Interface mutations in a minibinder against a peptidoglycan binding-like domain-containing protein

The target is a bacterial peptidoglycan binding-like domain-containing protein, or possibly one domain of it: MMDFPELNRGDRGEAVVQLQTWLNRVGAMLKDDGDFGAATERAVRYAQGIAQHASTGTVDGALWSWLGSQPEPFPLLATNGLAFIAREETGGLNYYSLHTRWPHYPALASGVTIGVGYDLRFTTKSEFNRLWSPHLPPSHIRELEKDIGRKGSKTRVRELKKAGIEVPFDKAWKVFVEHTLPEYHGKTLGIYPTLNKLPDLCRSTLVSLVFNRGSSLNGERRREMRAIRGILVEADNPSYHKKKIKMLLADVEDELISMQRLWSPETGVYKRRQKEANLWRRGLQAW

The starting design is a 64-residue minibinder: MKELIDRLINRVQHMKHDVQDEQEYVAEKSGDSKTGKEIMEILEKILEELVEIFLALKEIREEL

A model of the two together, with the target as the first chain:
């Protein structure tokens, strides 16, 4: 039985890991490292705000009870795995409040992007309105519609910020959990049909990869994504014991690292491949 | 009909990713050269057409 002690800034250990995991149910996007640091304190205050508790930054029995009653956001992925994906797309809760809440232009081929990786270049007007009209002012919806289907730019996102167009994180999290994440889980399942047989964090690793790279398996630049499919197919053998399967699946880590050949080491995508390789290894070790 | 449209969406999405892959390659290897800039312009025009087709297919799918 898990112990639910009072916790505060500076605490460490398994109870903090549990806290961080349950905070991630509501979008804290924390690493579950067992270290009650500044990020965990901010997440506690964020959760206290949602729960309509006093904003103390310390964890009491009432907050534990409220967090425990919160549903897992997406049952097909471990909460800490989907927190990883959201953190990679937003920079985490503090960075979101300072930067990601504003429309942004993250990459060469992107459109204007809002919330947790919602790229307006690749959405329809109908989908955008359905998902975002309940959450954003009508004037902001109308302005963002001008960016649907279009390449983004630094100039355009500066204009949107000057116009005061922002996306509150609780709204971004809702769209992410209810629409974006299920969509990318489905795309990942389409190229990796055994996805749901994998350990929790391994599933999240592949969804993160597809979230970042898309689901194409074509061409030389995607050879590692094809190699991963081959590994998964070979590992899906009813004659193999778990030890054999884990040995085969360990090769996926090497393929994730091999993808780093495609980008310069200082880029976010290069670093993300290493973080995904680490997440894969964690998933196998815990299995 | 839904399955056909889903397959077409998937095919166009993969072509978009293939073009994006080439854009990344050209930007990394030849981004400042005249030839690299000309290739990037062509790739962006192709991507624009693929995005238009992709979104049209998604709109059709949403009505089904």

Every structure and outcome here comes from computed predictions rather than from measurement.

Trial 1 introduces V51I/F54V into helix 2 of the starting design, the initial reference. Binder V51 rests against target R121, F122 and G149, and binder F54 also meets F122. The pair is predicted to impair binding severely, and no reliable bound arrangement emerges. Isoleucine may crowd the site or valine may leave target F122 poorly covered, but the two effects cannot be separated.

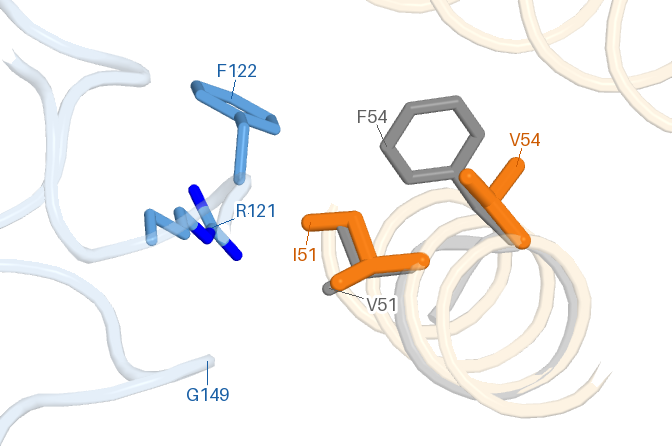
V51I/F54V beside target R121, F122 and G149, with old side chains in gray, new ones in orange and target residues in blue. Each close-up shows one of several predicted models, with close polar atoms joined by dashes; the text follows the consensus of the predictions, so the two can differ.

Trial 2 tests D18H/Q23W in helix 1. Binder D18 hydrogen-bonds to target S216 and N218, while Q23 only grazes target A109. Predicted binding worsens, and the reference stands. W23 reaches target L108, but H18 has no stable partner, and binder H14 shifts its hydrogen bonding from target S215 to S216. The added packing probably fails to repay the disruption along this loop.

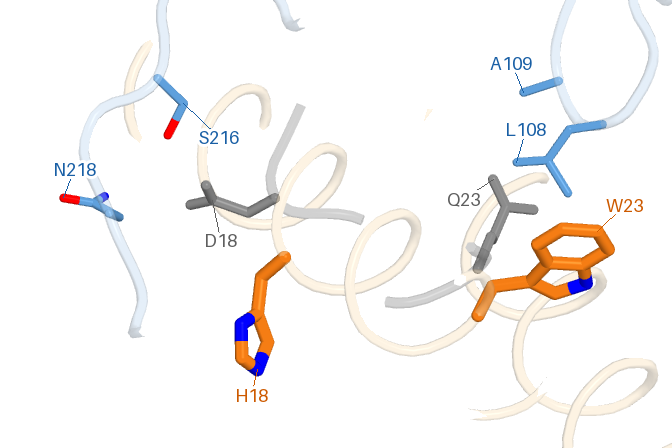
D18H/Q23W with target L108, A109, S216 and N218.

Trial 3 makes D21E/M40Y. Binder D21, in helix 1, forms a salt bridge with target R222 and holds target R221 through packing and a backbone hydrogen bond. M40, in helix 2, touches target L108. After these mutations the binder is expected to bind far more loosely, and it cannot be placed with confidence. Glutamate keeps the charge, so its extra length or the bulk of tyrosine may be responsible.

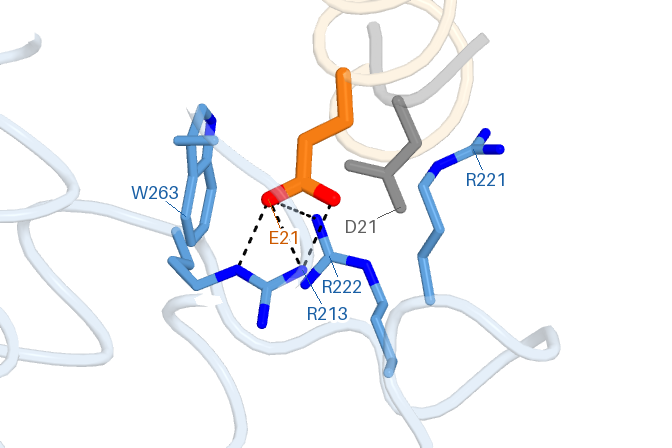
D21E with target R213, R221, R222 and W263.

Trial 4, D21A/E48L, changes the same aspartate along with a helix 2 glutamate that only brushes target R121. The pair is predicted to weaken binding greatly and gives no dependable complex. Alanine cannot form the salt bridge to target R222, a plausible cause, although E48L may contribute.

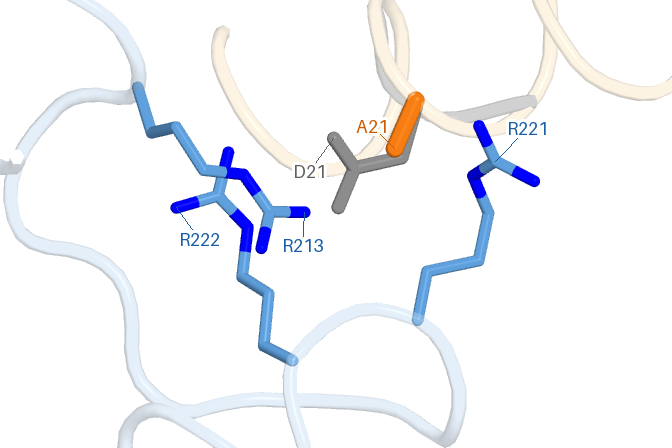
D21A laid onto the reference pose, with target R213, R221 and R222.

Trial 5 combines D21S/Q23N, replacing the partner of target R221 and R222 and the marginal contact with target A109. Modelled binding falls sharply, again without a clear pose, so the starting design remains the reference. Longer, nonpolar and neutral polar replacements of binder D21 all accompany large losses. This suggests that both its charge and its reach matter, though none is tested alone.

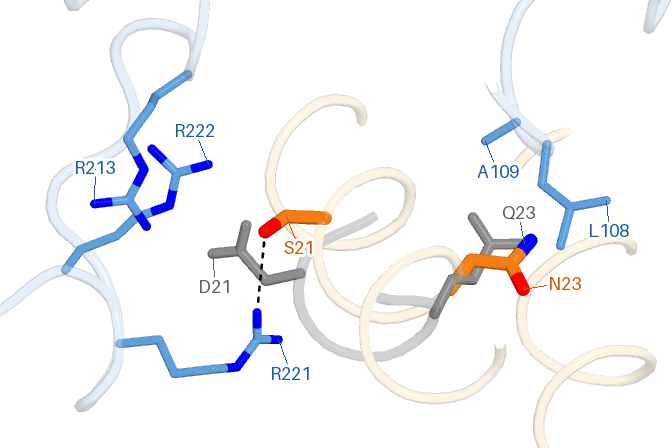
D21S/Q23N with target L108, A109, R221 and R222.

Trial 6 introduces H14F/H17N in helix 1. Binder H14 hydrogen-bonds to target S215 and lies against S215 and S216, while H17 contacts target G214, S216 and R222. The binder is now expected to bind more tightly and becomes the reference. F14 keeps the packing but gives up the hydrogen bonds. N17 keeps its neighbours and adds hydrogen bonds to the backbone of target S215 and S216. Its compact amide may suit this loop better than histidine does, but the gain belongs to the pair.

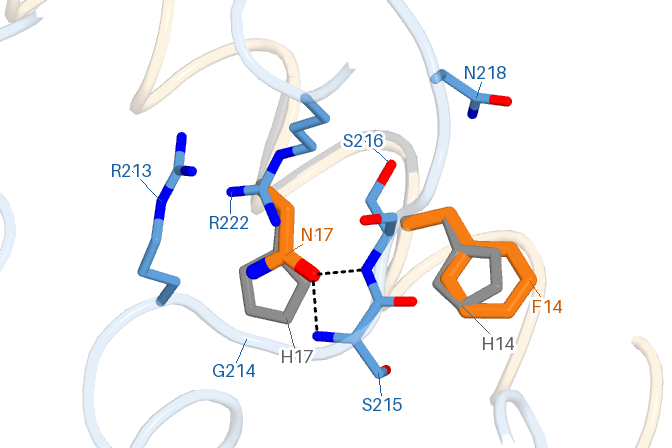
H14F/H17N with target G214, S215, S216 and R222.

Trial 7 tests F14W/E44K. Binder F14 covers target S215 and S216, and E44, in helix 2, forms a salt bridge with target R121 and touches K151. The mutations are predicted to impair binding heavily, leaving the binder's position uncertain. Lysine would face two positive side chains, so repulsion is a likely factor, and tryptophan may also be too large.

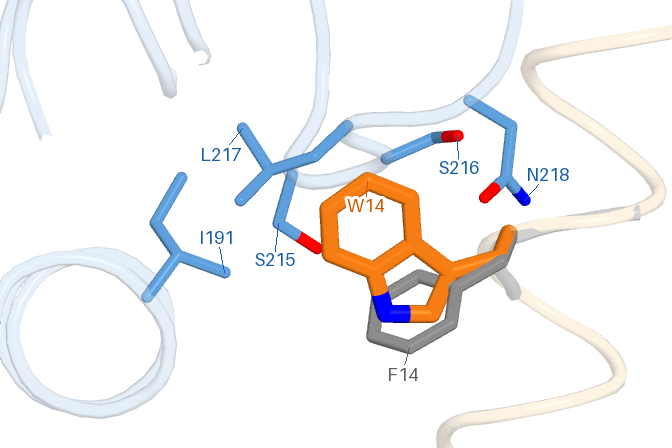
F14W laid onto the reference pose, with target I191, S215, S216 and N218.

Trial 8 makes D18P/E62K. Binder D18 bonds to target S216 and N218, while E62, near the end of helix 2, hydrogen-bonds to target T124. Computed binding worsens greatly, and no trustworthy pose results. Proline removes the carboxylate and tends to distort helices, which could explain the loss, while the share of E62K is unknown.

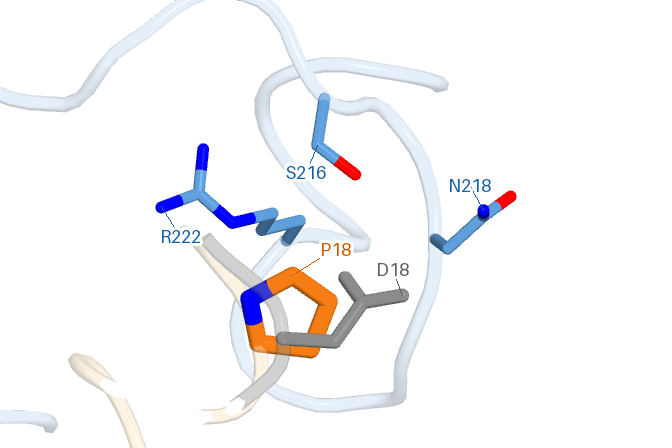
D18P with target S216, N218 and R222.

Trial 9 places L47V/L55F in helix 2. Binder L47 sits against target A109 and R121, and L55 against target F122 and T123. The variant is expected to bind more loosely and is not kept. V47 touches target R121 and F122, F55 moves to target I148 and G149, and binder E59 and E62 lose their packing against target T124. The altered side-chain sizes may unseat the end of the helix.

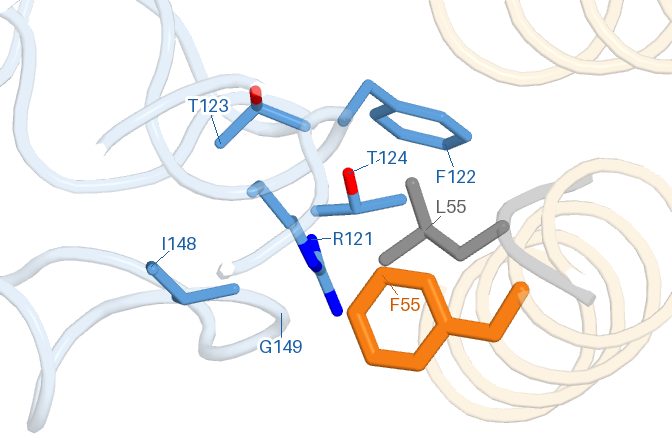
L55F with target F122, T123, T124, I148 and G149.

Trial 10 tests E28N/K58R. Binder E28, in helix 1, skims target S264, and K58, in helix 2, contacts target T124 and forms a salt bridge with target E127. The pair has little predicted effect on binding, and the reference is unchanged. R58 preserves both contacts, N28 hydrogen-bonds to the backbone of target L262, and the salt bridge to target R221 passes from binder E24 to E22. Gains and losses seem to cancel.

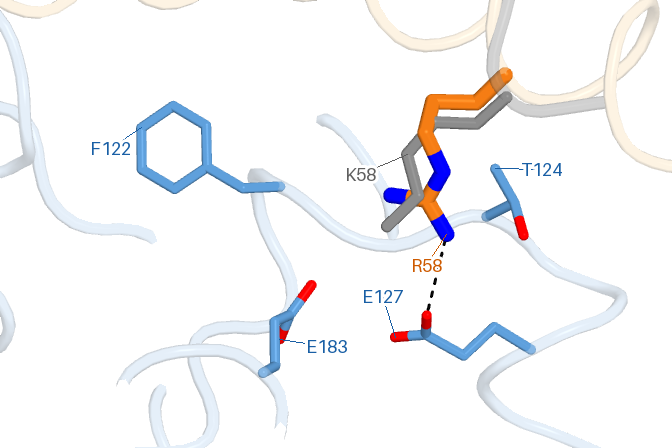
K58R with target F122, T124, E127 and E183.

Trial 11 introduces E44Y/E48Y. Binder E44 pairs with target R121 and touches K151, whereas E48 scarcely reaches R121. Predicted binding drops steeply, with no well-defined complex. Both variants that remove E44 fare poorly, which points to a need for negative charge here, although each carries a second mutation.

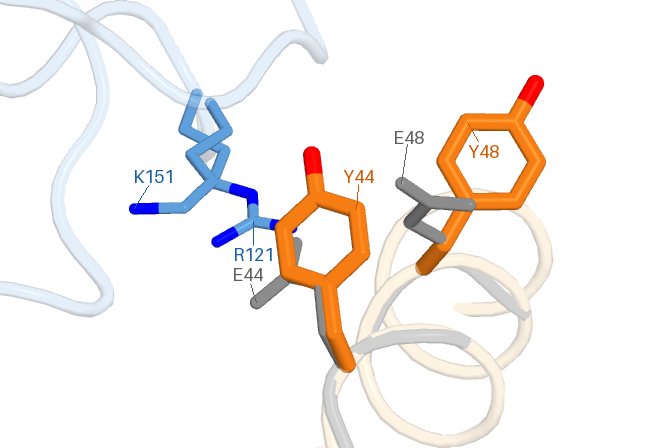
E44Y/E48Y laid onto the reference pose, with target R121 and K151.

Trial 12, D18H/K58L, replaces the hydrogen-bond partner of target S216 and N218 and the salt-bridge partner of target E127. Afterwards the binder is expected to hold less tightly. L58 retains only the contact with target T124, H18 again lacks a lasting contact, and binder N17 loses its bonds to the target backbone. As in trial 2, replacing D18 appears to disturb neighbouring contacts, and the lost salt bridge may add to the cost.

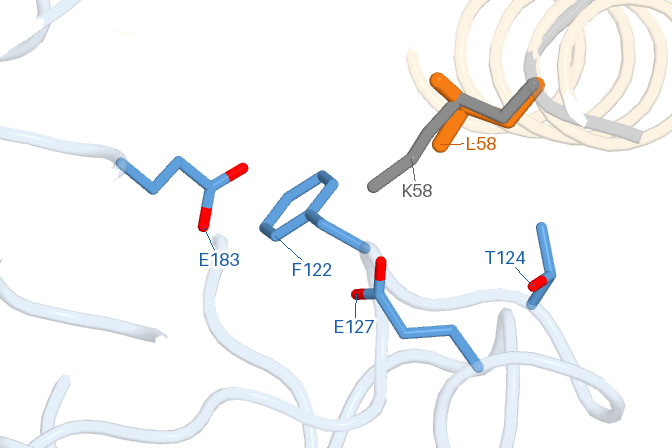
K58L with target F122, T124, E127 and E183.

Trial 13 makes Q13R/L55M. Binder Q13, in helix 1, hydrogen-bonds to target K187, and L55 lies against target F122 and T123. The pair is predicted to impair binding severely. R13 brings a positive charge against target K187, M55 makes only glancing contacts, and binder E59 and E62 again lose their packing against target T124. Repulsion and a looser helix 2 may both contribute.

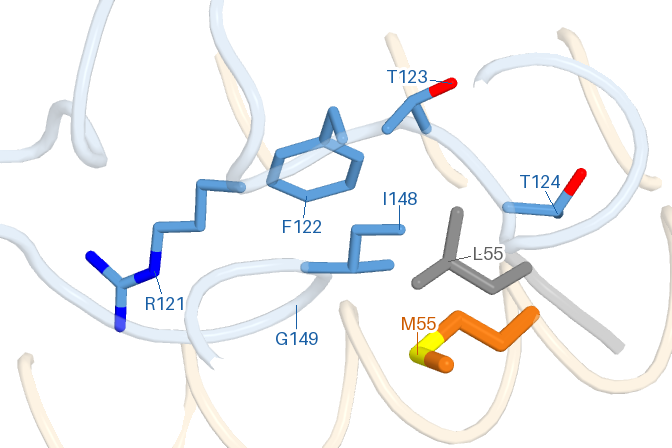
L55M with target F122, T123, T124, I148 and G149.

Trial 14 tests Q13Y/E24R in helix 1. Binder Q13 bonds to target K187, and E24 forms a salt bridge with target R221 and a hydrogen bond with W263. Modelled binding worsens, so the trial 6 design remains the reference. The binder shifts, with Y13 meeting target F122, R24 bonding to the backbone of target N212, and F14 leaving target S215 and S216 for Y184 and K187. Reversing the charge beside target R221 may drive this rearrangement.

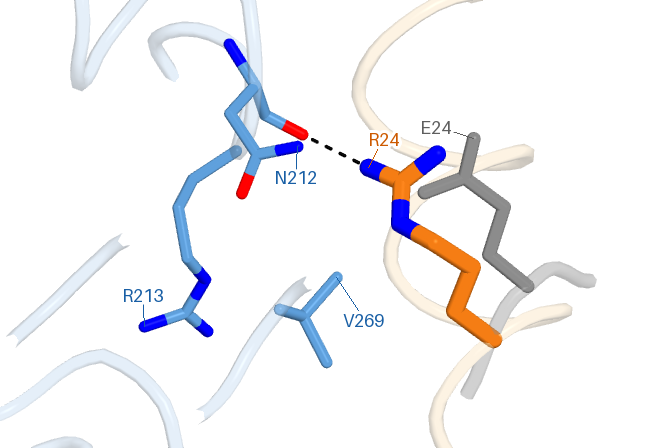
E24R with target N212, R213 and V269, the old binder laid onto the new pose.

Trial 15 combines Q13E/A27Q in helix 1. Binder Q13 is the partner of target K187, while A27 has no consistent target contact. The variant is expected to bind more tightly and becomes the reference. E13 lies against target K187 and forms a salt bridge with it, whereas Q27 still has no stable partner. The new charge pair is the likelier cause and fits the loss seen with arginine here, though Q13E is not isolated.

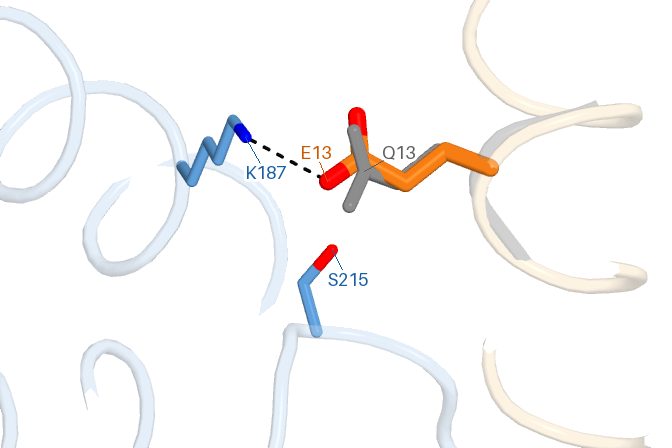
Q13E with target K187 and S215.

Trial 16 introduces F14Y/K16Q in helix 1. Binder F14 rests on target S215 and S216, and K16 on target F122. The pair is predicted to improve binding and is carried forward. Y14 and Q16 touch the same residues as before, so the contacts do not explain the gain. Removing a positive charge near a basic surface is one possible reason.

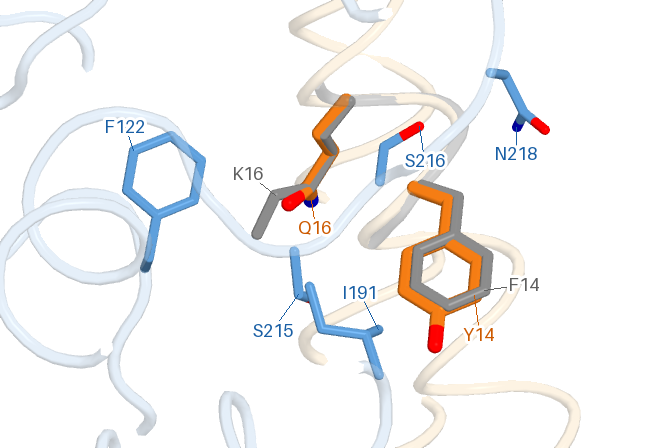
F14Y/K16Q with target F122, I191, S215, S216 and N218.

The best design is that of trial 16, which carries Q13E/H14Y/K16Q/H17N/A27Q relative to the start. It is predicted to bind far better than the starting design, and its interface is modelled with confidence.

Its sequence is: MKELIDRLINRVEYMQNDVQDEQEYVQEKSGDSKTGKEIMEILEKILEELVEIFLALKEIREEL

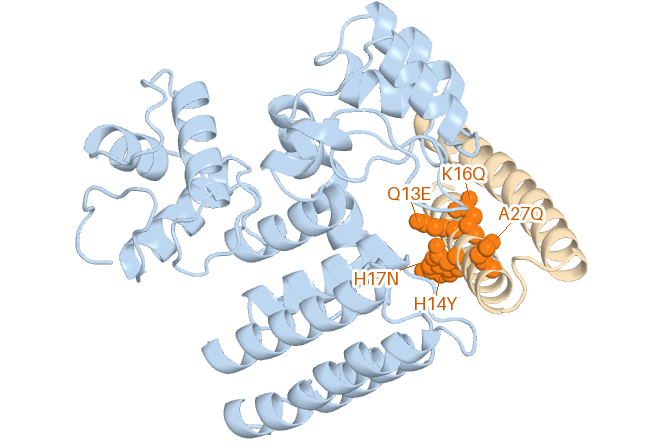
The final complex, with the target in pale blue, the binder in pale orange and side chains that differ from the start as orange spheres.

Overall, the predictions favor a binder that meets this target's basic residues with acidic ones: E13 at target K187, D21 at R222, E24 at R221 and E44 at R121. Along the target loop from G214 to N218, they favor the short hydrogen-bonding side chains of binder N17 and D18, with tyrosine at position 14 accompanied by a neutral Q16. On helix 2, they favor keeping the hydrophobic L47, V51, F54 and L55 around target R121 and F122, with lysine or arginine at position 58 facing target E127. They disfavor positive charge at binder positions 13, 24 and 44, replacement of D18 or D21, and reshaping of the hydrophobic patch. Because every trial changes two residues, each of these single-position preferences remains an inference.